User: I have a 64-residue minibinder designed against a twin-arginine translocation pathway signal protein from Bacteroidota.

Target: MERRVAVKNLVLAAGSVITLPSWMKAFGAGSPTHLSSFSASEQQILASITDTIIPAGNSIGALSVGVDKYFQKVVDDCYEKADQENVKKGLQQLEAAAQKEYSKSFTNCSQQERQALLEKWSRSQDKNEKEFFNLVKRETILGYNTSQQVLAGILNYKVAPGHYYGCVPLAPKAG

Starting design: QTFWERVGEKLSEEELEGFVYTIMRVRDIYLFLLRNSKSKKDRYKIYMMFGKIVEYLYNSVLNQ

Folding the sequences together gives this model.
């Protein structure tokens, strides 16, 4: 084999490693679902819900992970139409409840106000309110707990060599 | 206290690593199935099964 042919083949191999094929973007891009069916107002309410359920603090919050965008994609791609409509109805009803209780949009409520309203819905005698709370809680937790950012972060923090000299046995289970 | 803090209290570092990789593999299988599904009805079933499996795995640790 000529040296020029070997060098050309090496350059071609390096080039293909650098560039992503367009078919891979189509598979992973989720192109039918890149356009959210949720209005701008609905997206803001969802973001505020996820931020209330898993706020930022000592660990990364759901909003920084993009759980609100995950939720929209799941509803658009996987939920049947009646369930999609029920989610949007629940968002509108939560907004109305925030306006009634606090005279402001849910997004503009304080963390404590948003938490209080969601806790009220978690115990509501109105089946629609209770089911909506259970749905958004489940989806927020599922999206957060399965995200690459959270899972990779736990591996880096808990399994990193720095844990060796700080290790203690796990405490006995309380209760 | 977050779900991960609670899981970390129940598992050794080795068990926690294995648990995280298990969740990642279940997620990869679910994403593969969704991408190859032909209908919204199938995607709904796949997604609901994914949610139940992940919930089961977390609960099996937390309820020890």

How does it sit?

Advisor: All structures and binding effects here are computed by a prediction model, not measured. The binder uses three helices. Its W4, on the first, and L16, V20 and I23, on the second, cover a hydrophobic patch around target L151 and I154. Nearby, binder R27 hydrogen-bonds to target Q148 and the backbone of T146. The third helix stretches from target D76 and C78, past L142, to N145.

User: What does R27H/Y47W do to the binder?

Advisor: Computed binding drops sharply, and no reliable pose emerges. Histidine is probably too short for R27's hydrogen bonds, and tryptophan lacks the hydroxyl that Y47, on the third helix, offers target Y70 and E139. Either change could be responsible.

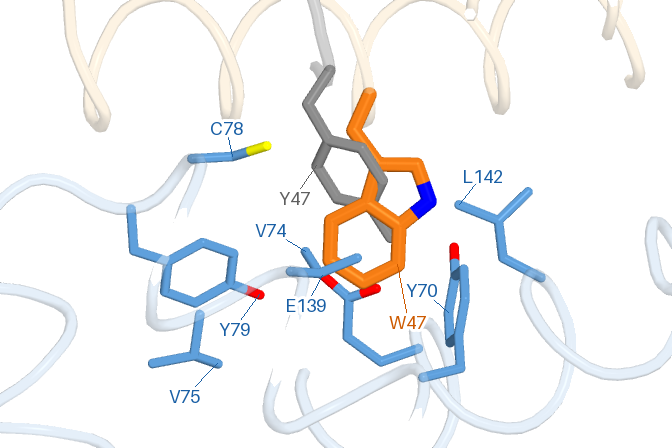
Y47W is overlaid on the earlier pose near target Y70, C78 and E139, with the old side chain gray, the new one orange and target residues blue. Throughout, dashed lines are the polar contacts of just the one model drawn; the text counts only contacts that most of the models share.

User: And E13H/R27H?

Advisor: The predicted effect is strongly negative, with no dependable placement. Binder E13, on the second helix, only grazes target K158 and V159, so suspicion falls on the loss of R27.

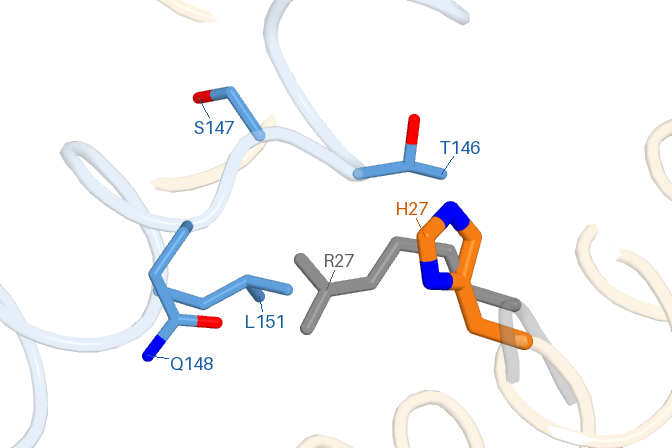
R27H is overlaid on the earlier pose beside target T146 and Q148.

User: What about R27Y alone?

Advisor: It is far inferior by the score, and this one change leaves the pose uncertain. A rigid ring with one hydroxyl presumably cannot bridge target T146 and Q148 as arginine's flexible chain and multiple donors do.

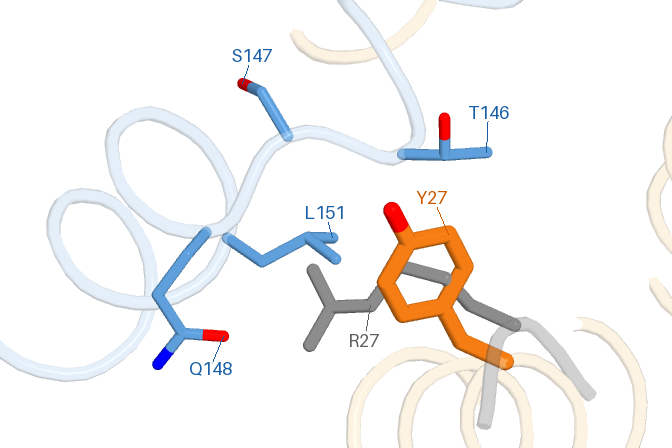
R27Y is laid onto the earlier pose near target T146, Q148 and L151.

User: How does F50N/L62D fare?

Advisor: It is predicted to impair binding severely, leaving no trustworthy pose. Binder F50, on the third helix, rests against target L142 and T146, while L62 has no lasting contact. A small polar asparagine likely gives up that packing, though the aspartate may also matter.

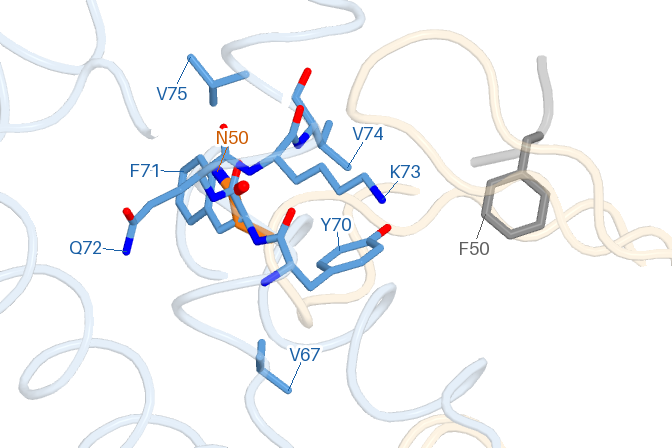
F50N is overlaid on the earlier pose with target Y70, F71 and V74.

User: What happens with R27Q?

Advisor: Computed binding falls steeply, and the binder has no clear placement. Glutamine can donate hydrogen bonds but is shorter and neutral, suggesting that polarity alone is insufficient beside target T146 and Q148.

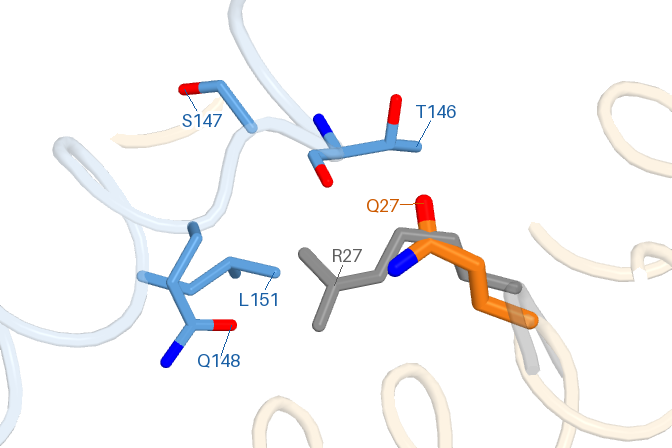
R27Q is laid onto the earlier pose beside target T146 and Q148.

User: And E9R/L16K/R27P/L62H?

Advisor: This mutant is far inferior by the score and lacks a reliable pose, so the start remains the running best. Proline removes R27's hydrogen-bonding group and may distort the helix, while lysine puts a charge where L16 meets target I154 and K158. Binder E9 and L62 have no steady contacts to lose.

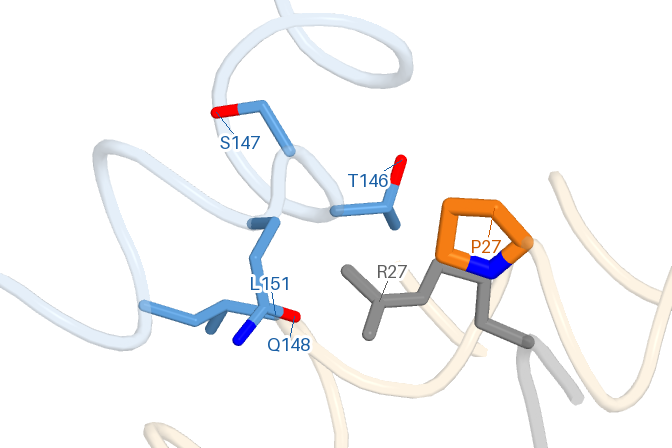
R27P is overlaid on the earlier pose near target T146, S147 and Q148.

User: What does F3Q/R35E do?

Advisor: It is predicted to improve binding and becomes the running best. On the first helix, F3's packing against target I141 gives way to a hydrogen bond from Q3 to target N145, a natural pairing of amides. On the second, E35 brushes target W23, where R35 has no steady partner. The binder shifts, bringing its T2 against target Y144 and its E5 into a hydrogen bond with target S59. Neither change can be credited alone.

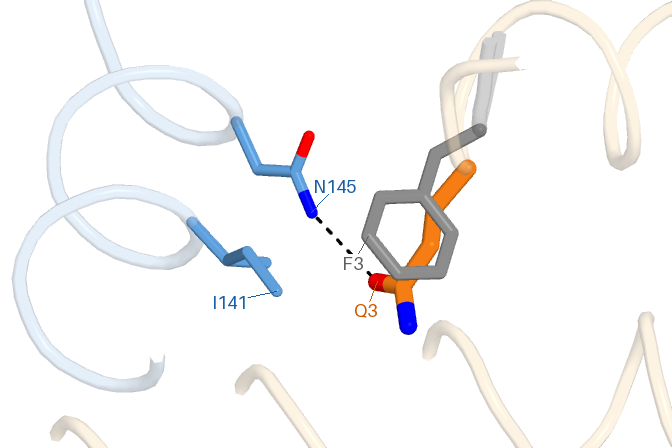
F3Q appears beside target I141 and N145, with the old binder laid onto the new pose.

User: What if L11W/F50M is added?

Advisor: Computed binding goes down. W11, in a binder loop, reaches target K8, but M50 keeps only target L142 and loses T146, perhaps because it lacks the ring's breadth. The shifted binder picks up target I18 and R138, while its first helix loses contacts with Y144, N145 and V150.

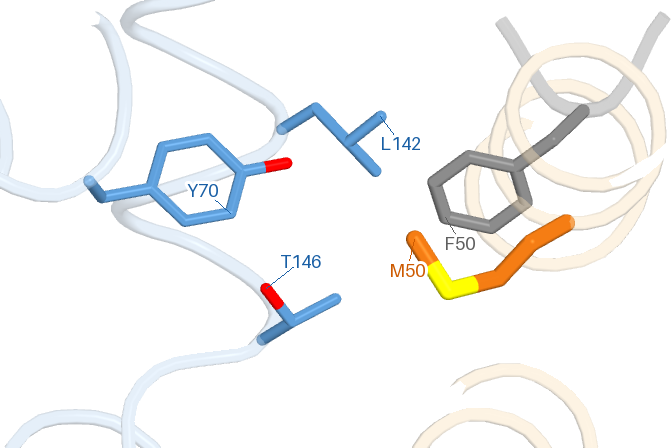
F50M is shown with target Y70, L142 and T146.

User: How about D28W/V54L?

Advisor: The predicted effect is negative. Binder D28 skims target L20 from the second helix, and tryptophan finds no stable partner there. L54, on the third, touches target L142 and T146 just as valine does. Added bulk may drive the accompanying shift, which breaks the backbone hydrogen bond between binder Y44 and target C78.

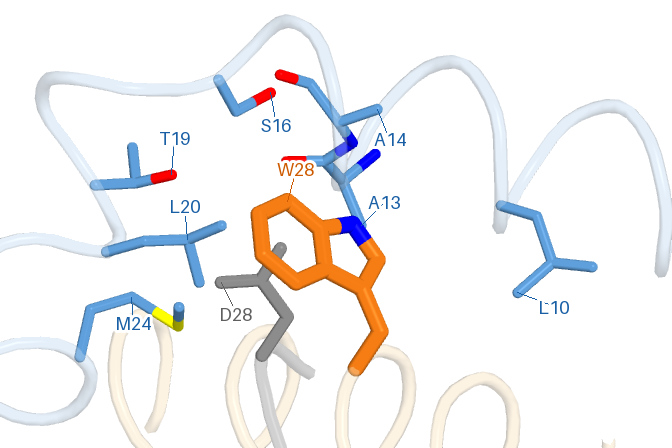
D28W is shown with target T19, L20 and M24.

User: And M24R/L31F?

Advisor: Predicted binding is essentially unchanged, so the running best stands. On the second helix, R24 lies against target L151 as methionine does, plausibly through its aliphatic stem. F31 retains leucine's contact with target W23 and adds target M24, and binder E35 bonds to target S22 as the pose moves. These extra contacts bring no evident benefit.

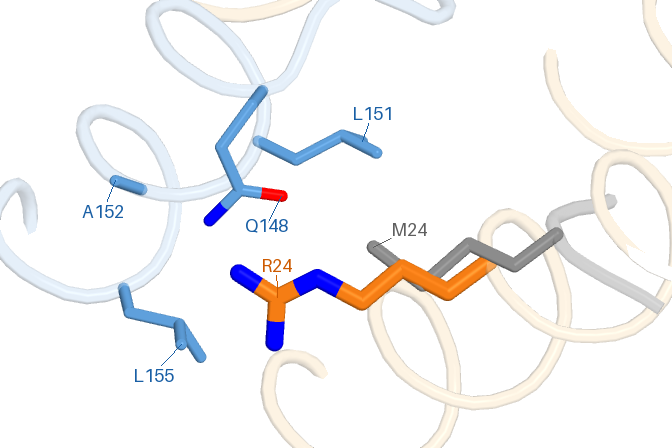
M24R is shown with target Q148, L151 and L155.

User: What comes of E13Q/E14W/L31W/R43F?

Advisor: It is inferior by the score. Position 13 trades packing on target K158 for a hydrogen bond to the L155 backbone, W14 loses a faint touch on target R4, and W31 adds target C78 to W23. On the third helix, F43 stays against target C78 but cannot make arginine's bond to the D77 backbone. That loss may contribute, as may binder E5 parting from target S59.

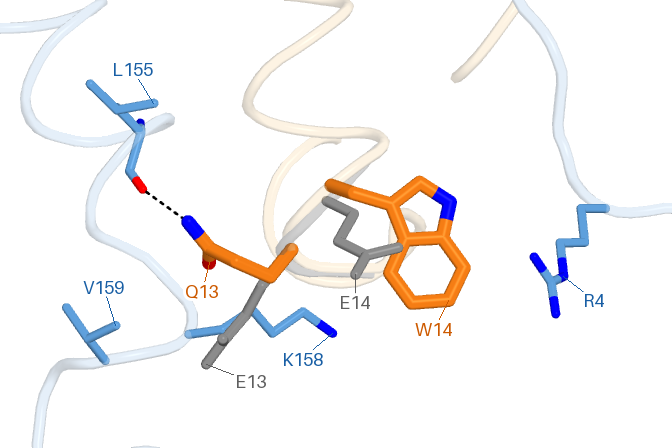
E13Q/E14W appears near target R4, L155 and K158, with the old binder laid onto the new pose.

User: What about E5D/L11M?

Advisor: The pair is predicted to impair binding. Aspartate keeps E5's charge but loses its hydrogen bond to target S59, possibly because it is one carbon shorter. M11 also gives up leucine's glancing contact with target R3, and the pose shifts.

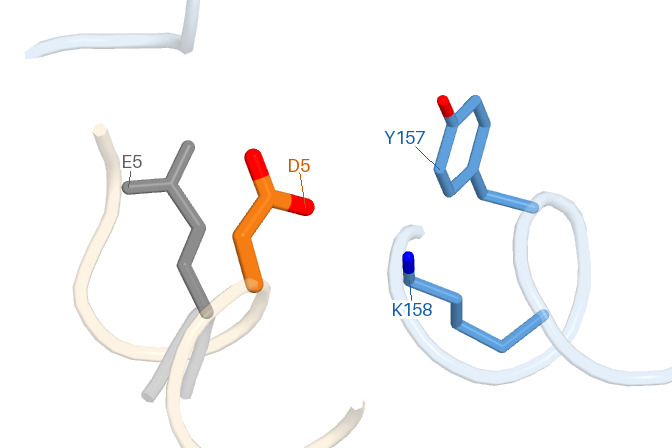
E5D appears near target Y157 and K158, with the old binder laid onto the new pose.

User: And E13W/R27Y/D28R/K41H?

Advisor: The predicted effect is strongly negative, with no credible pose. In the running best, E13 leans on target K158, while D28 and K41 only graze target L20 and E80. R27Y is very damaging alone in the starting design, so it could suffice here.

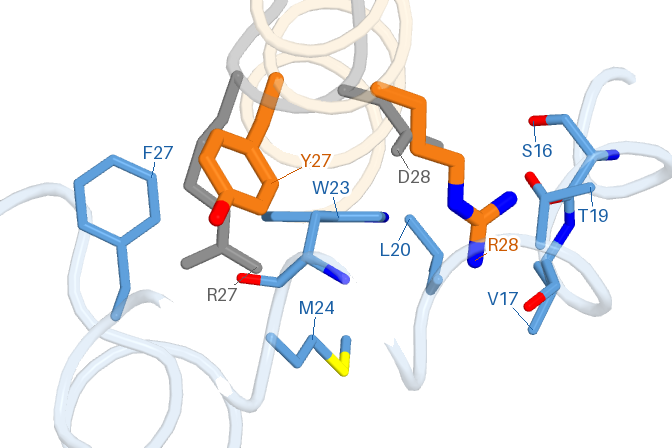
R27Y/D28R is overlaid on the earlier pose near target L20, W23 and M24.

User: What does K40F do?

Advisor: Computed binding goes up, making F3Q/R35E/K40F the running best. On the third helix, F40 gives up lysine's hydrogen bond to the target D76 backbone and its contact with Y79, but still lies against D77, C78 and E80. Elsewhere, binder W4 gains target G153 and Y157, while E5 leaves target S59 for Y157. The local contacts do not explain the improvement.

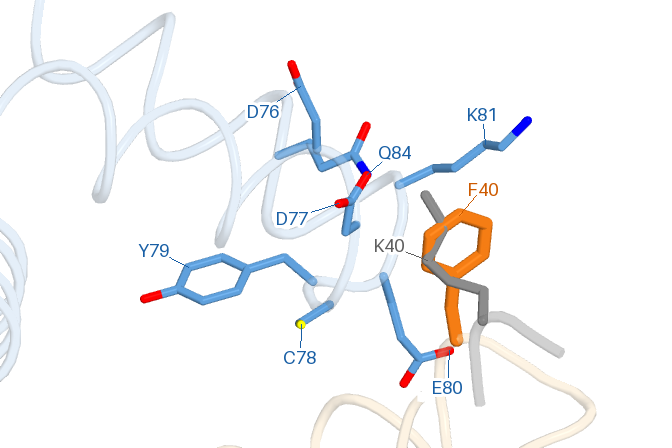
K40F is shown with target D76, D77, C78 and E80.

User: How does M24S/R43W compare?

Advisor: It is far inferior by the score and cannot be placed reliably. Binder M24 now scarcely reaches target L151, so the likelier cause is a bulky indole replacing R43 and its bond to the target D77 backbone. Serine could also weaken the second helix.

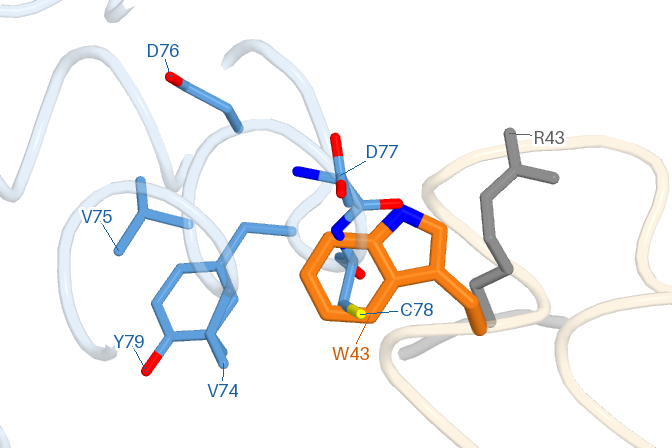
R43W is overlaid on the earlier pose beside target D76, D77 and C78.

User: And D28S/F40K/Y47H/Y58F?

Advisor: This mutant is superior by the score and becomes the running best. The restored K40 bonds to the target D76 backbone again. The smaller H47 loses target Y70, Y79 and L142 but keeps V74, C78 and the hydrogen bond to E139. F58 stays against target N145 without tyrosine's bond to its backbone, which binder W4 engages in the shifted pose as it leaves target Y144 and G153. Position 28 has no steady contact before or after. The four contributions cannot be separated.

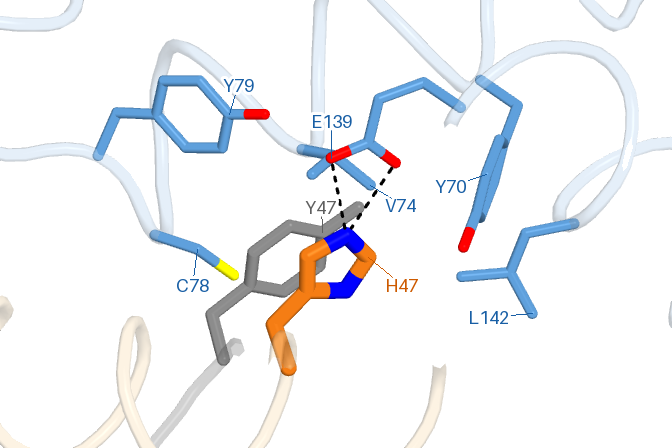
Y47H is shown with target Y70, V74, C78 and E139.

User: Which design is best overall?

Advisor: F3Q/D28S/R35E/Y47H/Y58F, which has a confidently modelled interface and is predicted to bind far better than the start.

Final design: QTQWERVGEKLSEEELEGFVYTIMRVRSIYLFLLENSKSKKDRYKIHMMFGKIVEYLFNSVLNQ

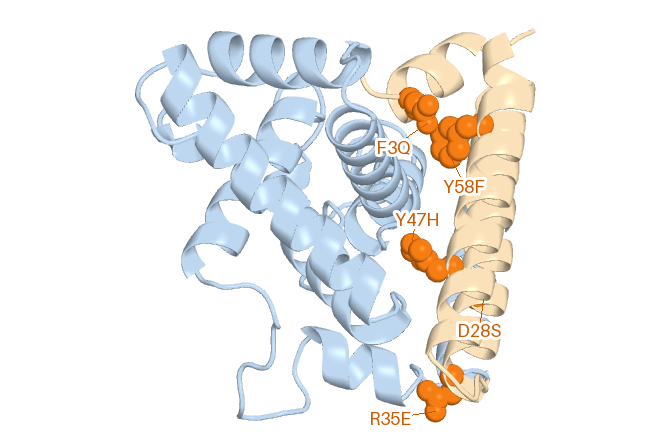
The final complex shows the target in pale blue and the binder in pale orange, with side chains that differ from the start as orange spheres.

User: What does this target want from a binder?

Advisor: The predictions most clearly favor arginine at binder position 27, bridging target T146 and Q148. The best designs also keep hydrophobic W4, L16, V20 and I23 around target L151 and I154, and F50 and V54 against L142 and T146. Polar groups flank this packing: binder Q3 and E5 reach target N145 and S59, while R43 and the Y44 backbone bond to the target backbone at D77 and C78. Position 47 accepts tyrosine or histidine, both bonding to target E139, and position 40 accepts lysine or phenylalanine, with phenylalanine ahead as a single change.

Above all, the predictions argue against replacing R27. They also disfavor aromatics at 43, smaller or polar residues at 50, leucine at 54 and a shorter acid at 5, though that evidence comes only from mutants with several changes.